Heavy and Light Chain Mutations at the Surface of a Rhodopseudomonas Toxin

The target is a toxin from Rhodopseudomonas, and the binder is an antibody Fv with one heavy and one light chain, each numbered sequentially from its first residue.

Target sequence: MARKFRLSEQAEADLNSIWRYIASADVRAANGQIDRLTEAMDLLAEAPLAGRARPEFGAQLRSFFLRGYTIFYVVTPGGIEIARVLHERMDIDPADFS

Starting binder: VH: QVQLVESGGNVVQPGRSLRLSCTASGFTFSDYLMHWVRQAPDKGLEWVAIISQDGRFKFYADSVKGRFTISRDNSKDTLYLQMNSLRAEDTAVYYCAKDVSPESFTGAMDVWGQGTTVTVSS VL: DIQMTQSPSTLSASVGDRVTITCRASQSVDNLLAWYQQKPGKAPKLLIYKASNLQSGVPSRFSGSGSGTEFTLTISGLQPDDFATYYCQQGKQTSTFGQGTKVEIK

Here is the predicted structure of the unmutated complex.
């Protein structure tokens, strides 16, 4: 069976914010960045250990960097759950994942 | 010629629901972000919501989050606003409006409908 | 949310006057600022977008300037058709309008 990703409520809000930020200048670029991030999430669902373990932010948390953004996720029985998608210049805090 | 026509405004009691529609003509509807804006009687303009061209991204004013849902059907050139849990302060003329730019989000609205009136009273 | 404050709330002027309306944002909106004119019983009409771009069909006596947090709408040589209410609107973060400025006959 195909493994899938699920977006948390916070990760959905993160993707909306990323889209809005880029779209103010270029809607096609905004769509492209979201598509690249969600394509990476599909790949991570099939290979969940490709990301880096991040126990300093959460015991089960892993991360994957793509084009100025970091995808934070946990492994699930059916694939992965996306916890956050944060810009590389943002300060990362354990509270961002609770 | 470019035109937006709202419909669905009514007089309803608090707590009820309404669905507004906005039909577009004279332009390629799917190329543009679309807005809802409202104006209470004798008051200023209040932005309500915006939806992206393909409907994937939706943003709301804090005053309506969790109660209102914006949507669009590009095959019918129609924009929608589903309004749940209506309150007296939602009483207003509701306008739909077209964002000016197909290639970047500017937030500016160059084409407006004539508005549809929603009255929420007990 | 970015708050938009217009001044003045009401302005009395005569035909031929130069009228200036200001709009202040609580934080930078870059140049994503629009100005609208509204007459009673009518939908708003876009005058200026991206702070200084004149919308097609709007008379050249209207102009906009500013960036960041401070913006102005100027009407050079006020005409009878210009007595109306004017709104600024930011488009950078969600969207918000100013409270409006009513321009009345003196």
């Amino acid at each position: 069976m195909a493994r899938k990703f699920r977006l948390s409520e916070q990760a959905e809000a993160d993707l909306n914010s990323i889209w809005r930020y880029i779209a103010s200048a270029d809607v096609r670029a905004a769509n492209g960045q979201i598509d690249r991030l969600t394509e990476a999430m599909d790949l991570l669902a099939e290979a969940p250990l490709a990301g880096r373990a991040r126990p300093e932010f959460g015991a089960q948390l892993r991360s994957f960097f793509l084009r100025g953004y970091t995808i934070f996720y946990v492994v699930t029985p059916g694939g992965i759950e996306i916890a956050r998608v944060l810009h590389e210049r943002m300060d990362i805090d354990p509270a961002d994942f609770s | 010629q470019v035109q937006l026509v709202e419909s669905g405004g009514n007089v309803v009691q608090p707590g009820r629901s309404l669905r507004l529609s906005c039909t577009a003509s004279g332009f390629t509807f799917s190329d543009y972000l679309m807005h809802w804006v409202r104006q209470a009687p004798d008051k200023g303009l209040e932005w309500v919501a915006i939806i992206s061209q393909d409907g994937r991204f939706k943003f709301y004013a804090d005053s309506v989050k969790g109660r209102f849902t914006i949507s669009r059907d590009n095959s019918k050139d129609t924009l929608y606003l589903q309004m749940n849990s209506l309150r007296a302060e939602d009483t207003a003329v509701y306008y739909c409006a077209k964002d000016v730019s197909p290639e970047s989000f500017t937030g500016a609205m160059d084409v407006w409908g004539q508005g549809t009136t929603v009255t929420v009273s007990s | 949310d970015i708050q938009m404050t217009q001044s003045p709330s009401t302005l009395s002027a005569s035909v031929g006057d130069r009228v200036t309306i200001t709009c202040r944002a609580s934080q930078s909106v870059d140049n994503l600022l629009a100005w609208y004119q509204q007459k009673p019983g009518k939908a708003p009409k876009l005058l200026i977008y991206k702070a200084s771009n004149l919308q097609s069909g709007v008379p050249s006596r209207f102009s906009g300037s500013g960036s960041g947090t401070e913006f102005t709408l100027t009407i050079s040589g006020l005409q009878p058709d210009d007595f109306a209410t004017y709104y600024c609107q930011q488009g950078k973060q969600t969207s918000t309008f100013g409270q409006g400025t009513k321009v009345e006959i003196k």

The structures and binding effects below are computed estimates, not measurements, and only experiments could confirm them.

The site is mostly helical. Target Trp19 offers a broad aromatic surface, with Asn16 and Ile34 nearby. Arg20 carries positive charge and Asp35 negative, Asn31 is polar, and Ala23, Ala25 and Val27 form a small, mostly apolar stretch. In the starting binder, heavy Leu33, Ser52, Phe57 and Phe59 pack on Trp19, heavy Arg56 pairs with Asp35, heavy Phe105 covers Arg20 and Ala23, and the light chain backbone hydrogen-bonds to Arg20. Each mutant is built on the running best, which changes only when a mutant is predicted to bind more strongly.

1. Problem: Would heavy p.Phe57Met/p.Phe105His leave the binder binding the target any differently from the running best?
Solution: Yes, far more weakly, by prediction. Phe57 packs on target Asn16, Trp19 and Ile34, and Phe105 on Arg20 and Ala23. With Met57 and His105, the model finds no dependable placement on the target. Losing two aromatic rings from the interface probably matters, though the pair cannot show which loss costs more. The starting binder remains the running best.

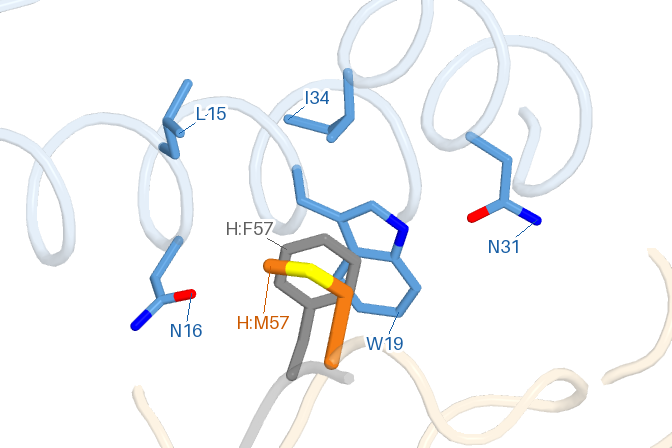
Heavy p.Phe57Met, with the old side chain in gray, the new one in orange, and target Leu15, Asn16, Trp19, Asn31 and Ile34 in blue. The close-ups each come from a single predicted structure, whose polar contacts are dashed; the text goes by what most predictions agree on, which may be fewer bonds.

2. Problem: If you have time, could you check whether heavy p.Ser104Ile with light p.Gly91Ala gives the target a stronger partner than the running best?
Solution: No, the prediction is an equivalent one. Ile104 packs on target Ala25 just as Ser104 does, and Ala91 keeps the backbone hydrogen bond to Arg20 that Gly91 makes. Unchanged contacts fit an unchanged prediction. The running best stays.

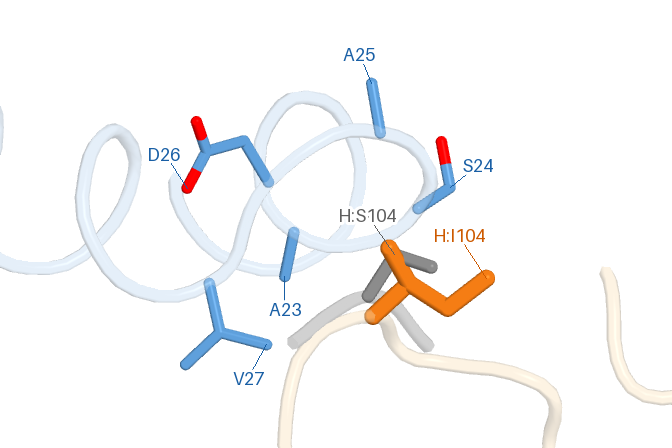
Heavy p.Ser104Ile beside target Ala23, Ser24, Ala25, Asp26 and Val27.

3. Problem: Does heavy p.Phe59Thr make this binder a better binder?
Solution: No, a worse one is predicted. Phe59 packs on target Asn16, Trp19 and Arg20, whereas Thr59 only grazes Arg20. Threonine is smaller and has no ring, so it probably leaves part of the Trp19 surface uncovered. The running best is kept.

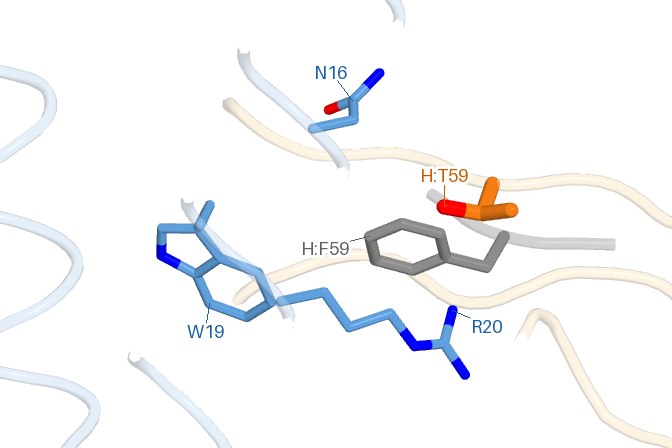
Heavy p.Phe59Thr beside target Asn16, Trp19 and Arg20.

4. Problem: Kindly say what you would expect heavy p.Arg56Phe/p.Phe59Leu with light p.Thr94Val to do to the strength of binding, if anything.
Solution: Probably weaken it greatly. Arg56 forms a salt bridge with target Asp35 and a hydrogen bond to Asn31, Phe59 packs on Asn16, Trp19 and Arg20, and the backbone of light Thr94 hydrogen-bonds to Arg20. The model cannot place the mutant reliably. Phenylalanine has no charge to offer Asp35, which may contribute, but the three mutations are not separated. The running best is unchanged.

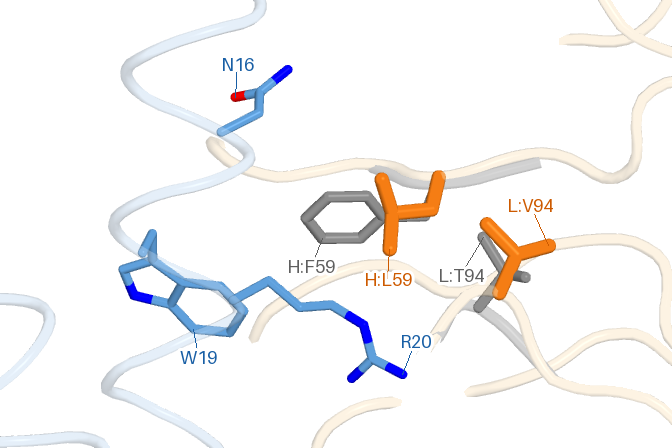
Heavy p.Phe59Leu and light p.Thr94Val, laid onto the earlier design's pose, with target Asn16, Trp19 and Arg20.

5. Problem: Does light p.Ser95Asp render the binder less effective at binding the target?
Solution: No; it is predicted to be equally effective. Ser95 has no steady contact with the target, while Asp95 forms a salt bridge with Arg20, and heavy Phe105 also comes to pack on Trp19. The contacts alone do not explain why these additions bring no predicted gain. The running best carries on without Asp95.

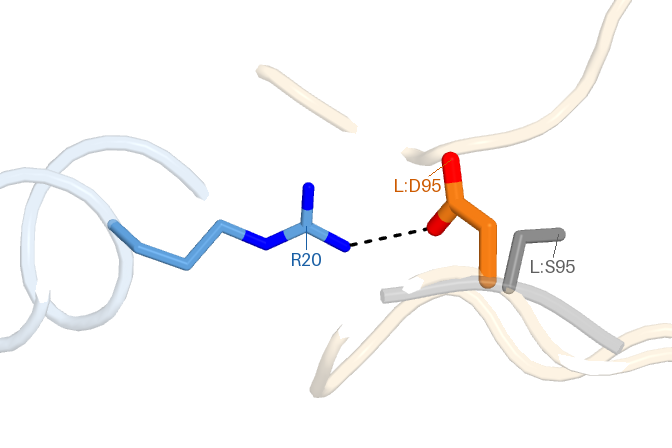
Light p.Ser95Asp beside target Arg20.

6. Problem: Would heavy p.Phe105Tyr with light p.Gly91Pro leave the binder binding any differently from the running best?
Solution: Yes, more weakly, according to the model. Tyr105 keeps its backbone hydrogen bond to target Ala23 and its packing there, but no longer packs on Arg20. Pro91 loses the backbone hydrogen bond to Arg20, and light Thr94 loses its own. Heavy Ser104 also stops packing on Ala25. A looser hold on Arg20 is a likely reason, shared between the two mutations. The running best stands.

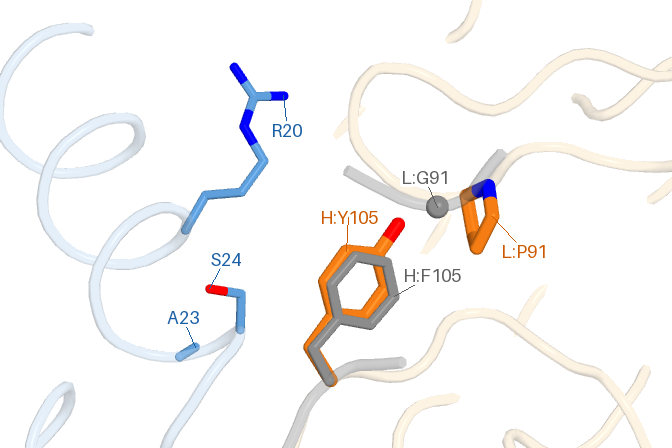
Heavy p.Phe105Tyr and light p.Gly91Pro beside target Arg20, Ala23 and Ser24.

7. Problem: If time allows, could you check whether heavy p.Phe57Tyr gives the target a stronger partner than the running best?
Solution: No, a far weaker one is predicted. Phe57 packs on target Asn16, Trp19 and Ile34; with Tyr57 the model has no trustworthy placement. The mutation acts alone here, so the predicted loss belongs to it. Tyrosine keeps the ring and adds a polar hydroxyl, which may suit this largely apolar contact poorly. Phe57 stays in the running best.

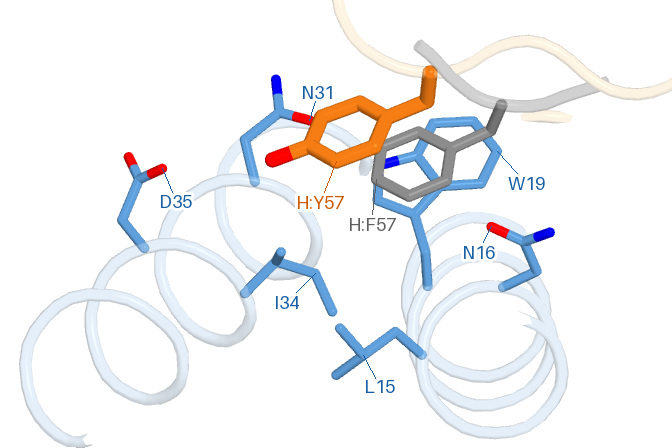
Heavy p.Phe57Tyr beside target Leu15, Asn16, Trp19, Asn31, Ile34 and Asp35.

8. Problem: Does heavy p.Gln53Met/p.Phe105Asp with light p.Gly91Trp make this binder a better binder?
Solution: No, a much worse one, by prediction. Gln53 only brushes target Trp19 and Val27, Phe105 packs on Arg20 and Ala23, and the backbone of light Gly91 hydrogen-bonds to Arg20. The mutant has no reliable modelled pose. Swapping an aromatic ring for a small charged group at 105 may remove useful packing, but the other two mutations could share the blame. The running best is retained.

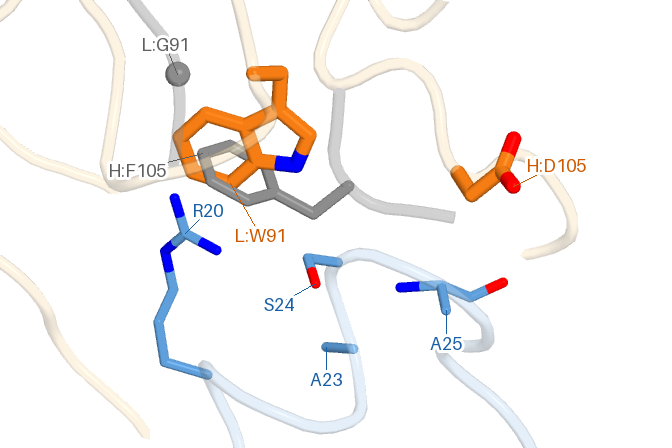
Heavy p.Phe105Asp and light p.Gly91Trp beside target Arg20, Ala23, Ser24 and Ala25.

9. Problem: Kindly say what you would expect heavy p.Gln53Asp to do to the strength of binding, if anything.
Solution: Probably strengthen it. Gln53 makes only slight contact with target Trp19 and Val27, while Asp53 hydrogen-bonds to Asn31. A polar side chain meeting a polar partner plausibly accounts for the predicted gain, and no other mutation is involved. This mutant becomes the running best, so Asp53 is carried forward.

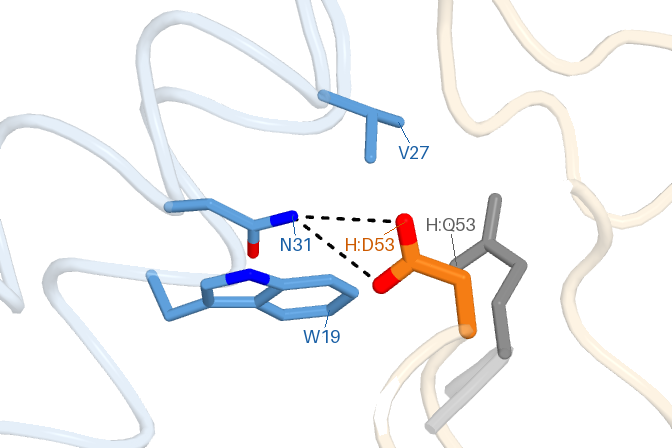
Heavy p.Gln53Asp beside target Trp19, Val27 and Asn31.

10. Problem: Does heavy p.Phe59Tyr/p.Ser104Arg render the binder less effective at binding the target?
Solution: Yes, less effective, the model predicts. Yet Tyr59 still packs on target Asn16, Trp19 and Arg20 and adds a hydrogen bond to the backbone of Asn16, and Arg104 packs on Ala25 as Ser104 does. These contacts do not explain the loss. The running best keeps Phe59 and Ser104.

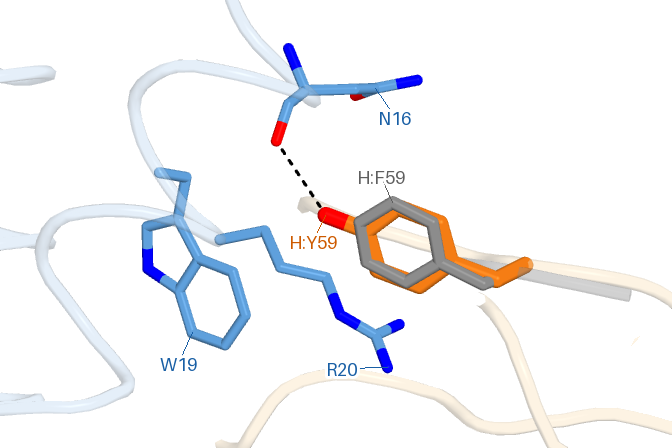
Heavy p.Phe59Tyr beside target Asn16, Trp19 and Arg20.

11. Problem: Would heavy p.Asp54Asn with light p.Gln93Gly leave the binder binding any differently from the running best?
Solution: Yes, more strongly, by prediction. Asn54 touches target Asn31 as lightly as Asp54 does. Gly93 makes a backbone hydrogen bond to Arg20, where Gln93 makes only slight contact. That new bond is a plausible source of the gain, though neither mutation is tested alone. Both enter the running best.

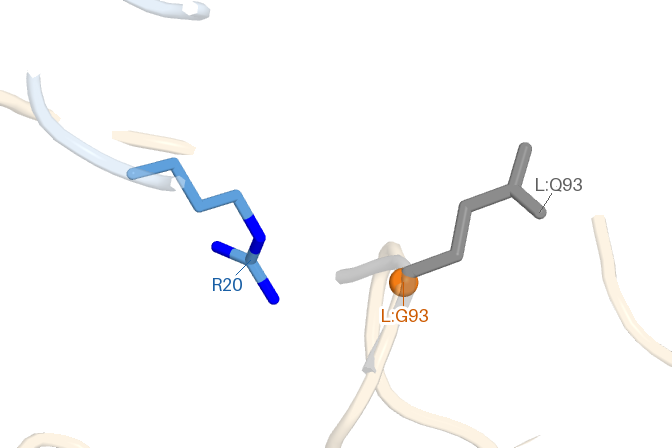
Light p.Gln93Gly beside target Arg20.

12. Problem: Could you check, if you have time, whether heavy p.Leu33Val/p.Asp53Glu with light p.Gly91Asp gives the target a stronger partner than the running best?
Solution: No, a far weaker one is expected. Leu33 packs on target Trp19 and Val27, while the smaller Val33 only skims Trp19. Glu53 keeps the hydrogen bond to Asn31, and Asp91 gains a salt bridge with Arg20. Reduced packing at 33 may contribute, but the contacts do not account for so large a loss. The running best is untouched.

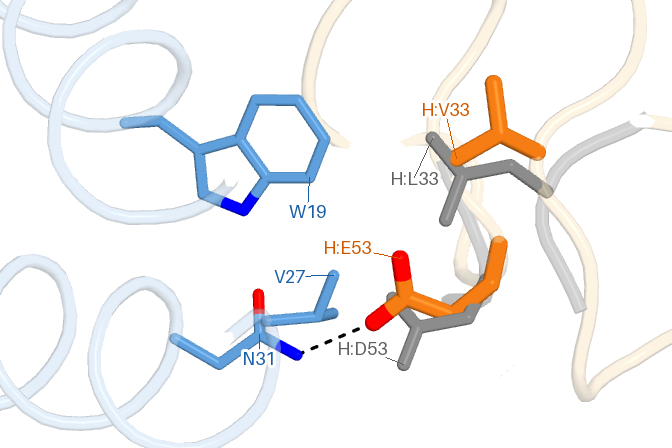
Heavy p.Leu33Val and p.Asp53Glu beside target Trp19, Val27 and Asn31.

13. Problem: Does heavy p.Leu33Val/p.Phe59Tyr/p.Ser104Arg make this binder a better binder?
Solution: Yes, the model predicts that it does. Val33 packs on target Trp19 but not Val27, Tyr59 now packs on Glu12, Ala13 and Asn16, and Arg104 stays on Ala25. Elsewhere, heavy Ile50 and Phe105 gain packing on Trp19 and Arg56 on Asp35, while Phe57 gives up Leu15. The fuller cover of Trp19 may explain the gain, which belongs to the three mutations together. All three join the running best.

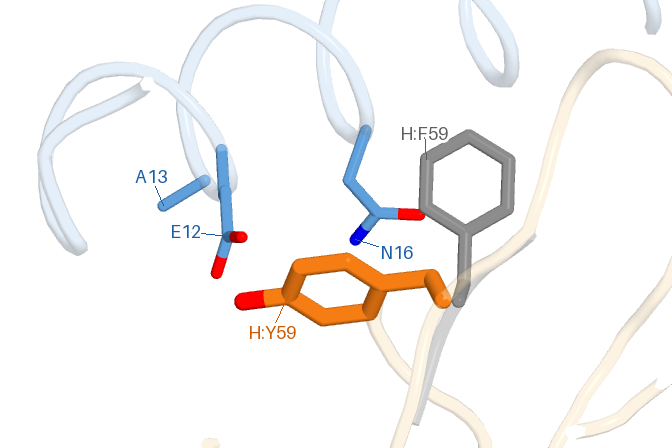
Heavy p.Phe59Tyr, with the old binder laid onto the new pose, beside target Glu12, Ala13 and Asn16.

14. Problem: Kindly say what you would expect heavy p.Arg56Glu/p.Tyr59Asn/p.Arg104Pro to do to the strength of binding, if anything.
Solution: Probably weaken it severely. Arg56 forms a salt bridge with target Asp35, Tyr59 packs on Glu12, Ala13 and Asn16, and Arg104 packs on Ala25. The mutant yields no reliable pose. Glu56 would bring negative charge towards negative Asp35, a likely handicap, though the other mutations may also do harm. The running best survives intact.

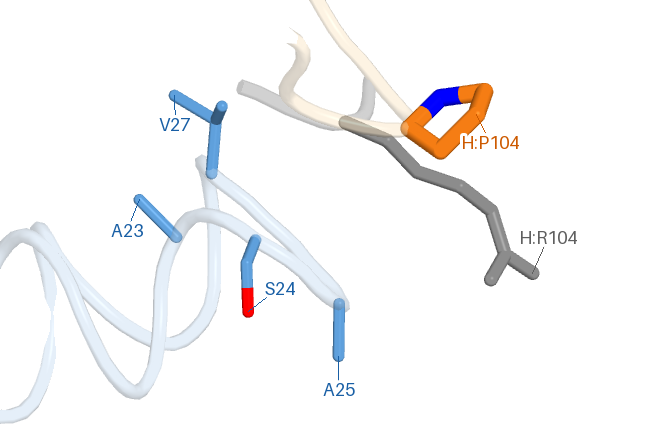
Heavy p.Arg104Pro, laid onto the earlier design's pose, beside target Ala23, Ser24, Ala25 and Val27.

15. Problem: Does heavy p.Pro102Ile with light p.Ser95Tyr render the binder less effective at binding the target?
Solution: Yes, much less effective, by prediction. Ile102 brushes target Val27 as Pro102 does, and Tyr95 only lightly meets Asn16, Trp19 and Arg20. Heavy Asn54 gains packing on Asn31 and light Gly91 a backbone hydrogen bond to Arg20. Against that, heavy Ile50 and Ser52 lose their packing on Trp19, and light Thr94 its hydrogen bond to Asn16. The bulkier Tyr95 may disturb the fit, but the pair leaves this open. The running best is unchanged.

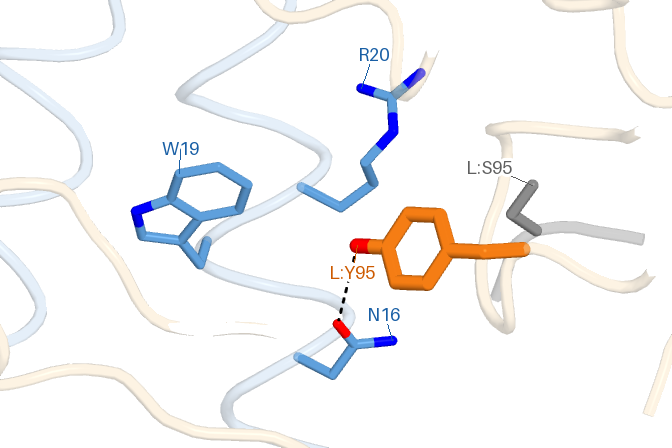
Light p.Ser95Tyr beside target Asn16, Trp19 and Arg20.

The overall best is therefore the mutant of paragraph 13, predicted to bind far more strongly than the starting binder. It carries heavy p.Leu33Val/p.Gln53Asp/p.Asp54Asn/p.Phe59Tyr/p.Ser104Arg and light p.Gln93Gly.

Final binder: VH: QVQLVESGGNVVQPGRSLRLSCTASGFTFSDYVMHWVRQAPDKGLEWVAIISDNGRFKYYADSVKGRFTISRDNSKDTLYLQMNSLRAEDTAVYYCAKDVSPERFTGAMDVWGQGTTVTVSS VL: DIQMTQSPSTLSASVGDRVTITCRASQSVDNLLAWYQQKPGKAPKLLIYKASNLQSGVPSRFSGSGSGTEFTLTISGLQPDDFATYYCQQGKGTSTFGQGTKVEIK

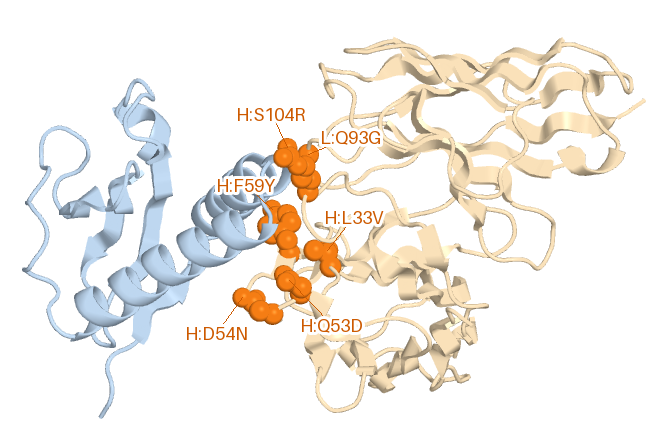
The whole final complex, with the target in pale blue, the binder in pale orange, and the side chains that differ from the start as orange spheres.

What does this target want from a binder? The predictions favor apolar cover for target Trp19, centred on heavy Phe57. Tyrosine alone at that position is predicted to cost a great deal, and methionine appears only in a much weaker pair. Heavy 59 favors an aromatic residue: threonine alone weakens binding, while tyrosine fares differently depending on its companions. Heavy Phe105 is best kept, since every mutant changing it is predicted to be weaker, though never with that mutation alone.

Polar positions need matched partners. Heavy Asp53 suits target Asn31, and heavy 56 favors a positive side chain facing Asp35; phenylalanine and glutamate there occur only in much weaker combinations. Heavy 104 tolerates isoleucine, and arginine belongs to the best design, but its own effect is unproven. On the light chain, small residues at 91 and 93 let the backbone reach Arg20, so bulk there is a risk. An added salt bridge to Arg20 is no guarantee of a gain: light Asp95 makes one without any predicted benefit.